Interviewer: The target is a DUF3253 domain-containing protein from Flavobacteriales, and the site spans helices and nearby loops. The binder is an antibody Fv, numbered sequentially along each chain.

Target: MSEIIRNAHLKFAKDRGFEKTFCPSEVARELFPDIWREKMDEVRNVAQELINENLIEVSQKGEIKNQNISKLIGPIRLRLKKPL

Starting design: VH: EVQLVQSGAEVKKPGASVKVSCKASGYSFEYHIIHWVRQAPGQGLEWIGGIFAFLDRIFYRRKFQGRVTMTADTSTSTVYMELSSLRSEDTAVYYCARLYSSGGKYLDYWGQGTLVTVSS VL: DVQVTQSPSSLSASVGDRVTITCRSSQSIIDVNGNSRLSWYLHKPGKAPQLLIYEASNRASGVPDRFSGSGSGTDFTLTISSLQPEDFATYYCQQDLYLPWTFGQGTKVEIK

The predicted pose of the binder on its target:
């Protein structure tokens, strides 16, 4: 389960590149079209793991956030993080 | 069953290069980072770097930068580590290892190791 | 670089003994999820390292319950509750929060 969700995030991130964003709900809807709202917490948790790996970054209203996704209120955007 | 199988032992002279292979099986190869770790005789474990084939992302420890090159061949599920300008202190057993990062982060499967001996 | 330092460097013990190995990080290794990013590995000559503990306290699959990890932030402990013949090896802690990833210098557990 976590591996499938992780790989979907990586695919969205790669397809969108360094300039375009995606949101966790796009991952959830892709994998769980009938119950995606119920999967949102799990999908967001997997996104946080990828942030910890420095593979993706999170933003709200165009601003990069350093807080854990669980502390963020409202819609978030994800994007492939450039290597150093 | 996940397996990482490395190429055989090498004996090299100072200034030469060595290329060690690590063939993966039993999992979705490109979605996992493969890391390289070495152990010189009488020493502890030393991280060298890693490669994430899916994103074409490579990490090198600074002391090896300029001497190490990591590549991946997705069609054969194989990663390579090449170390150039070899010195006697590069004598070590070189390991590849898979990073598990779904619900935790750790090196869960390791290759059997490749002894590289650098002697004049 | 974040250094992890183990203590002791070596110890002698008998089968059945309780063994405690400590690992100290030069700075906190707690990630944004609140997890301490410390792993413990067992290594025998001629064999690949084997993962024992990840995220300070979680036993890896197939690892006997005599192995336990504890600690958070900077101070960590690996405990072997009753040493078995197959446990004579060198043990390494390793942090993975900051690059470069670093291993402790190792603790050799020898038969008395």
């Amino acid at each position: 389960m976590s591996e499938i969700i992780r790989n979907a995030h990586l695919k969205f991130a790669k397809d969108r590149g360094f300039e375009k964003t995606f949101c966790p709900s796009e991952v959830a809807r892709e994998l769980f079209p009938d119950i995606w709202r119920e999967k949102m917490d799990e999908v967001r948790n997997v996104a946080q793991e990828l942030i910890n790996e420095n593979l993706i970054e999170v933003s709200q209203k165009g601003e990069i956030k350093n807080q854990n996704i669980s502390k963020l209120i409202g819609p978030i955007r994800l994007r492939l993080k450039k290597p150093l | 069953e996940v397996q990482l199988v490395q190429s055989g032992a090498e004996v090299k002279k100072p200034g030469a290069s060595v290329k060690v292979s690590c063939k993966a099986s039993g999992y979705s190869f490109e979605y996992h980072i493969i890391h390289w770790v070495r152990q010189a005789p009488g020493q502890g474990l030393e991280w060298i770097g890693g490669i994430f084939a899916f994103l074409d992302r490579i990490f090198y420890r600074r002391k090896f930068q300029g001497r190490v090159t990591m590549t991946a061949d997705t069609s054969t599920s194989t990663v390579y580590m090449e170390l150039s300008s070899l010195r006697s202190e590069d004598t070590a057993v070189y390991y590849c290892a898979r990073l598990y990062s779904s619900g935790g982060k750790y090196l869960d499967y390791w290759g059997q190791g490749t002894l590289v001996t650098v002697s004049s | 670089d974040v250094q992890v330092t183990q203590s002791p460097s070596s110890l002698s013990a008998s089968v059945g003994d309780r063994v405690t190995i400590t690992c100290r990080s030069s700075q906190s290794i707690i990630d944004v999820n609140g997890n301490s990013r410390l792993s413990w590995y067992l290594h025998k000559p001629g064999k690949a390292p084997q993962l024992l503990i990840y995220e300070a306290s979680n036993r890896a699959s197939g690892v006997p319950d005599r192995f336990s990890g504890s600690g958070s932030g900077t101070d960590f402990t690996l405990t072997i509750s009753s040493l078995q013949p197959e446990d004579f090896a060198t043990y390494y802690c390793q942090q993975d929060l900051y690059l470069p990833w670093t291993f402790g210098q190792g603790t050799k557990v020898e038969i008395k």

What kind of evidence do we have?

Designer: All structures and binding outcomes here are computed predictions, not measurements.

Interviewer: VH K105, in CDR-H3, rests against target E53. Would K105I tighten or loosen the grip?

Designer: Neither, the prediction says. Isoleucine touches target N52 and E53, while VL V32 leaves target Q48. The charge seems dispensable, and the start remains the working design.

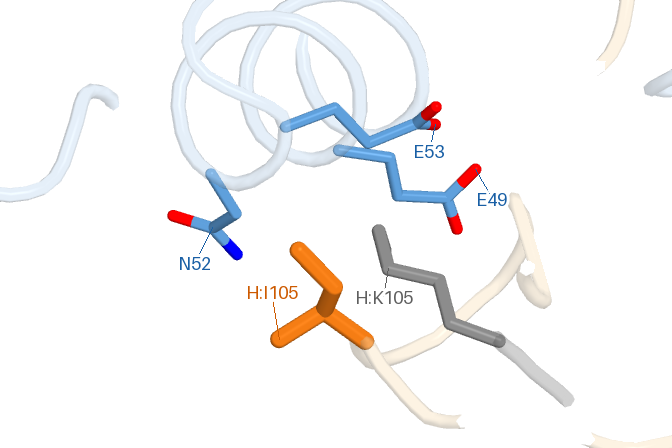
VH K105I beside target E49, N52 and E53, with the old side chain gray, the new orange and target residues blue. Only one of the repeated predictions is pictured each time, with dashes for its possible hydrogen bonds; the text follows the consensus of the predictions, so the two can differ.

Interviewer: VH R57, in CDR-H2, hydrogen-bonds to the backbone of target N54 and K81 and touches P83. VH S102, in CDR-H3, contacts target S2 and E3. Does a candidate with R57Q and S102T lose affinity?

Designer: Yes, predicted affinity falls sharply. No reliable pose emerges, and this pair alone can't tell us which edit is responsible.

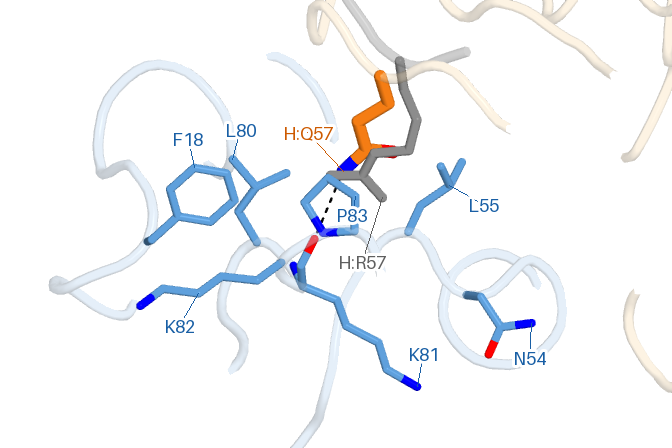
VH R57Q with target N54, K81 and P83.

Interviewer: VH S101 hydrogen-bonds to target R6. VL V32, in CDR-L1, touches target Q48 and bonds through its backbone to N68. Do S101Y and V32H together weaken or strengthen the association?

Designer: They do neither, as modelled. Tyrosine bonds to and leans on target R6. Histidine bonds to target N45 and N52 and touches Q48 and E49. The added bonds may only repay the cost of displacing water.

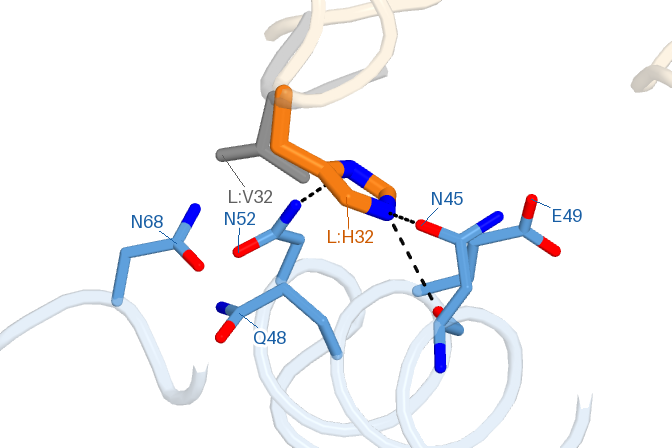
VL V32H near target N45, Q48 and N52, with the old binder overlaid on the new pose.

Interviewer: Back to VH R57 and its bonds to the target backbone. Which direction does binding move with R57S alone?

Designer: Steeply downward in the prediction, again without a dependable pose. Arginine's reach or charge probably helps seat this design against the target's loops.

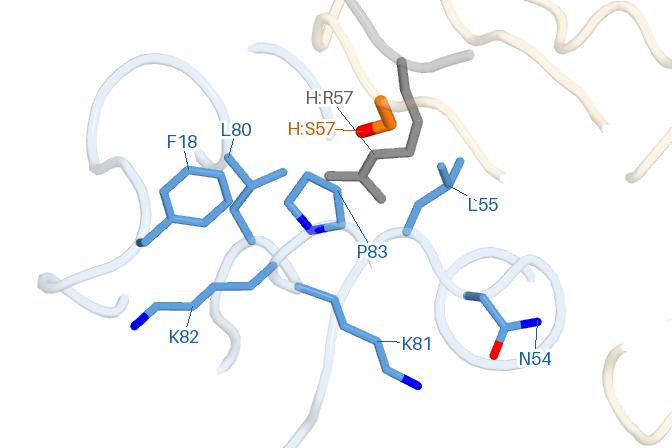
VH R57S with target N54, K81 and P83.

Interviewer: VH I33, in CDR-H1, has no consistent target contact. Does I33Q improve binding, or is it a liability?

Designer: It improves predicted binding and joins the working design. Glutamine only grazes target E53 and L55, but an amide may suit that acidic neighbour better than a hydrocarbon does.

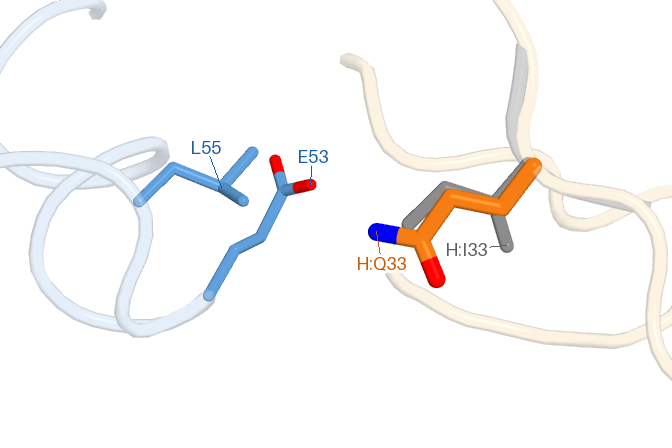
VH I33Q beside target E53 and L55.

Interviewer: VH I58, in CDR-H2, also lacks a lasting contact. With I58K, is binding tightened or loosened?

Designer: Seemingly neither, as computed. Lysine stays off the target. Elsewhere, VH Y31 and Q33 gain hydrogen bonds and VH R57 loses its bond to target N54. We keep isoleucine.

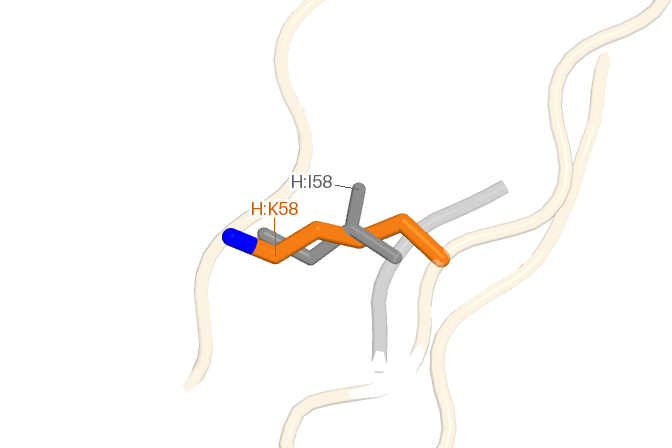
VH I58K, with no target residue near enough to draw.

Interviewer: VH Y31, in CDR-H1, lies against target N7. Would Y31F tighten or loosen the grip?

Designer: Likely neither, by prediction. Phenylalanine touches target N7 and K11, and its backbone bonds to R6. The hydroxyl appears optional, though tyrosine stays.

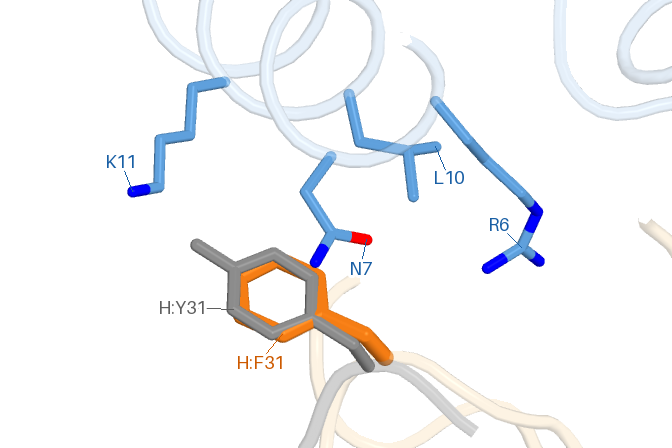
VH Y31F with target R6, N7 and K11.

Interviewer: VH S101 now hydrogen-bonds to target R6 and E53. Does the S101H candidate lose affinity?

Designer: No, predicted affinity is preserved. Histidine gives up target E53 but bonds to and rests on R6, which may compensate. Serine stays.

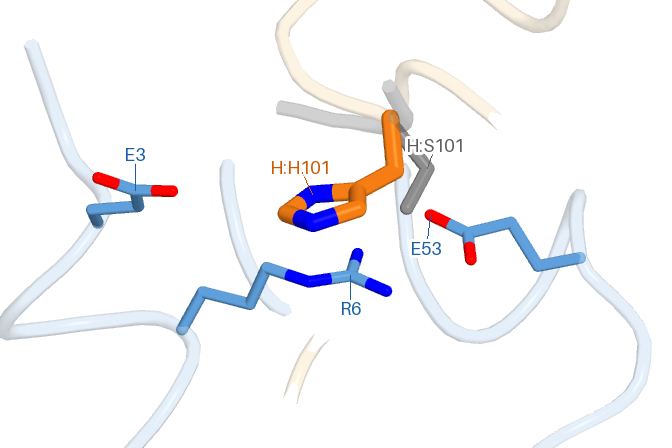
VH S101H with target E3, R6 and E53.

Interviewer: Returning to VH Y31, against target N7, does Y31E weaken or strengthen the association?

Designer: It weakens the modelled association. Glutamate hydrogen-bonds to target N7 but brings negative charge near E3. That repulsion, or losing the ring, probably outweighs the bond.

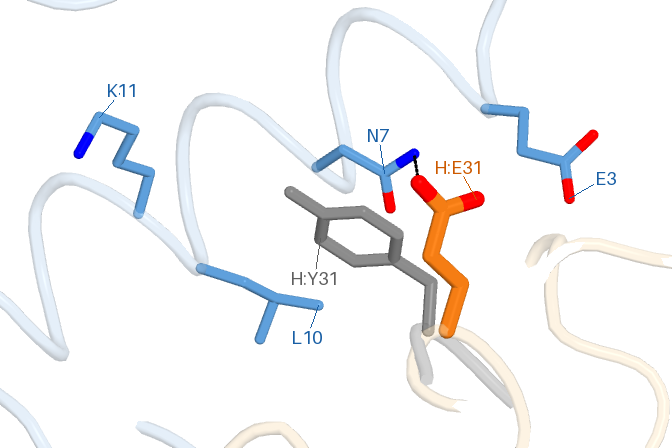
VH Y31E near target E3 and N7.

Interviewer: VH F52, in CDR-H2, sits on target L10 and L55. Which direction does binding move with F52L?

Designer: Strongly upward in the prediction, so the working design takes it. Leucine touches target L55, while VH Y31 gains contact with target L10 and K11 and a backbone bond to R6. The smaller side chain may let neighbouring residues settle against the helix, even though VH R57 loses its bonds to the target backbone and VH S101 loses its backbone bond to target R6.

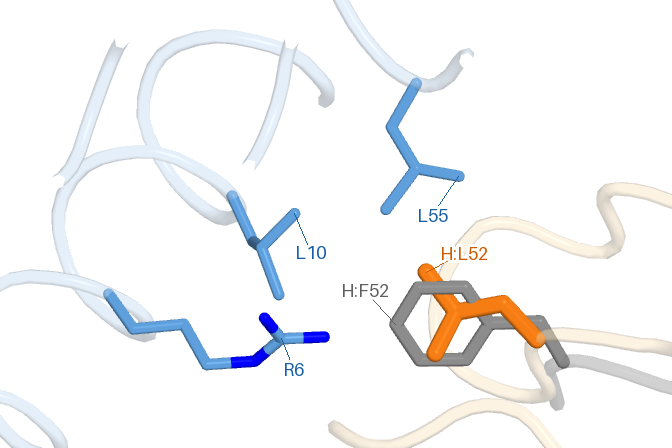
VH F52L with target R6, L10 and L55.

Interviewer: VL V32 now nestles against target Q67 and N68. Does V32I improve binding, or is it a liability?

Designer: It's a predicted liability. Isoleucine keeps target N68 but loses Q67, suggesting the extra carbon fits this loop poorly.

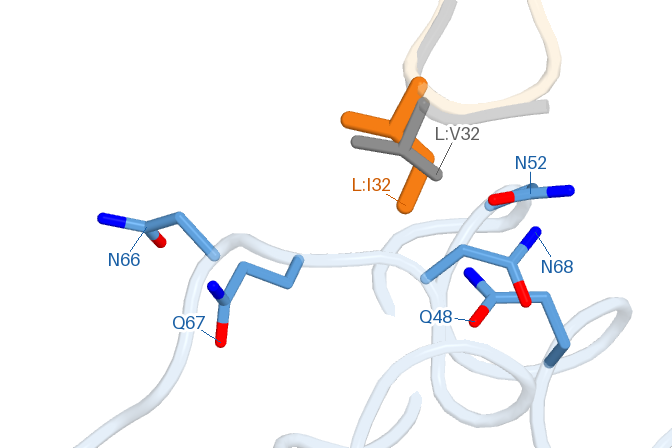
VL V32I beside target Q67 and N68.

Interviewer: VH H32, in CDR-H1, hydrogen-bonds to target E3 and touches E3 and R6. With H32Y, is binding tightened or loosened?

Designer: Greatly loosened, by the look of the prediction. Tyrosine still touches both but loses the bond, while VH S28 gains one to target E3. The larger, rigid ring may sit awkwardly, though the contacts don't explain so large a drop.

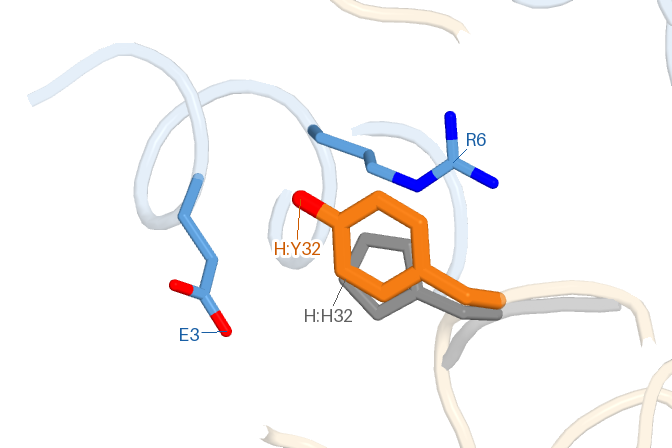
VH H32Y with target E3 and R6.

Interviewer: VH S101 still bonds to target R6 and E53. Would S101R tighten or loosen the grip?

Designer: Loosen it severely, as modelled. Arginine forms salt bridges with target E3 and E49 and bonds to S2, but leaves E53 and presses against positively charged R6. Repulsion in close quarters may outweigh those gains.

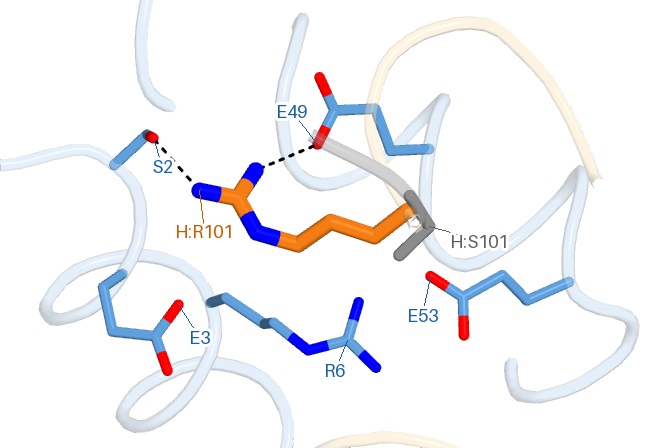
VH S101R among target S2, E3, R6, E49 and E53.

Interviewer: VH G103, in CDR-H3, bonds through its backbone to target E49. Does the G103Y candidate lose affinity?

Designer: No, computed affinity holds. The backbone bond survives and the ring adds no contact, which probably explains the tie. Glycine stays.

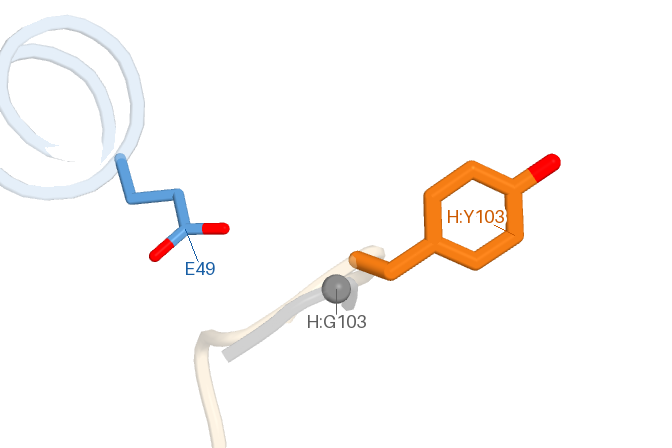
VH G103Y beside target E49.

Interviewer: VH S102 now only brushes target S2 and E49. Which direction does binding move with S102T alone?

Designer: Nowhere; the prediction stays flat, and we keep serine. Threonine rests on target S2. That points to VH R57Q as the trouble in the earlier pair, although the working design has since changed.

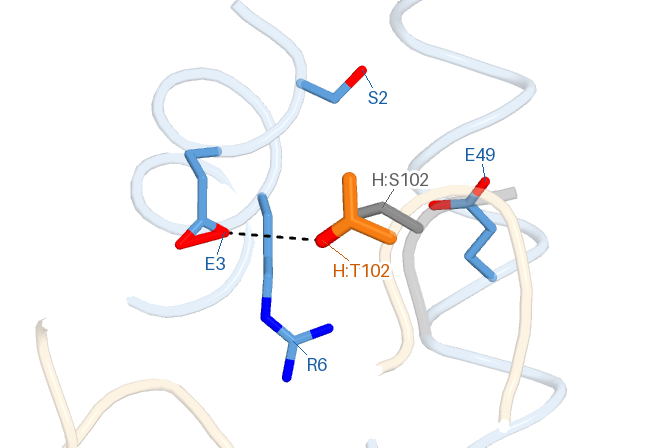
VH S102T near target S2 and E49.

Interviewer: VH H32 bonds to target E3 and touches R6, while VH Y106, in CDR-H3, has no stable contact. Do H32R and Y106R together improve binding, or are they a liability?

Designer: They improve predicted binding, and both are kept. VH R32 lies against target R6 despite their like charges, and VH R106 stays off the target. VH S28 gains a bond to target E3 and VH S101 now touches target E49, but the bonds from VH S101 to target R6 and VH G103 to target E49 disappear. The contacts don't clearly explain the gain, and neither edit can take sole credit.

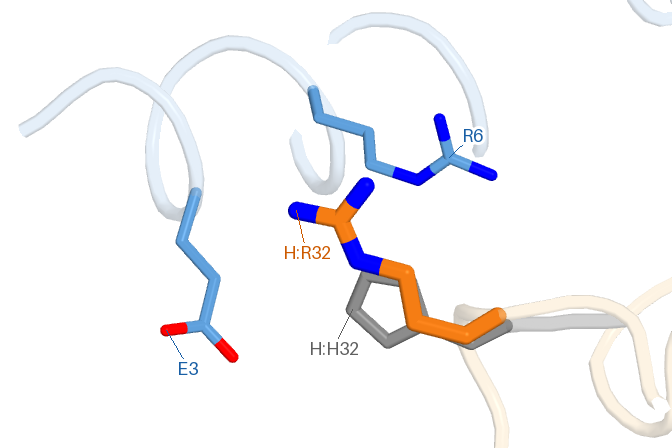
VH H32R with target E3 and R6.

Interviewer: Which design comes out best overall?

Designer: The one carrying VH H32R, I33Q, F52L and Y106R. It is predicted to bind far better than the start, with a confidently modelled interface.

Final design: VH: EVQLVQSGAEVKKPGASVKVSCKASGYSFEYRQIHWVRQAPGQGLEWIGGILAFLDRIFYRRKFQGRVTMTADTSTSTVYMELSSLRSEDTAVYYCARLYSSGGKRLDYWGQGTLVTVSS VL: DVQVTQSPSSLSASVGDRVTITCRSSQSIIDVNGNSRLSWYLHKPGKAPQLLIYEASNRASGVPDRFSGSGSGTDFTLTISSLQPEDFATYYCQQDLYLPWTFGQGTKVEIK

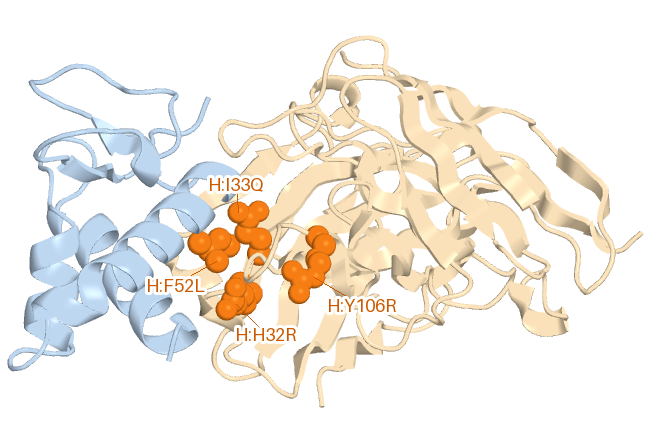
The whole final complex, target pale blue and binder pale orange, with side chains that differ from the start as orange spheres.

Interviewer: So what does this target want from a binder?

Designer: The predictions favor a hydrophobic centre, with VH Y31, L52, F54 and L55 covering target L10, K11, K14, L55 and L80. They prefer an aromatic ring at VH 31 and leucine over phenylalanine at VH 52. Around that centre, they favor glutamine at VH 33 and an uncharged hydrogen-bonding residue at VH 101, both near target E53, along with arginine at VH 57 by target P83 and compact valine at VL 32 against target Q67 and N68. The arginines at VH 32 and 106 are supported only as a pair, while VH 58, 102, 103 and 105 tolerate the edits tried.

They disfavor glutamate at VH 31, tyrosine at VH 32, a shortened VH 57, arginine at VH 101 and isoleucine at VL 32. Extra hydrogen bonds or salt bridges alone don't ensure better predicted binding.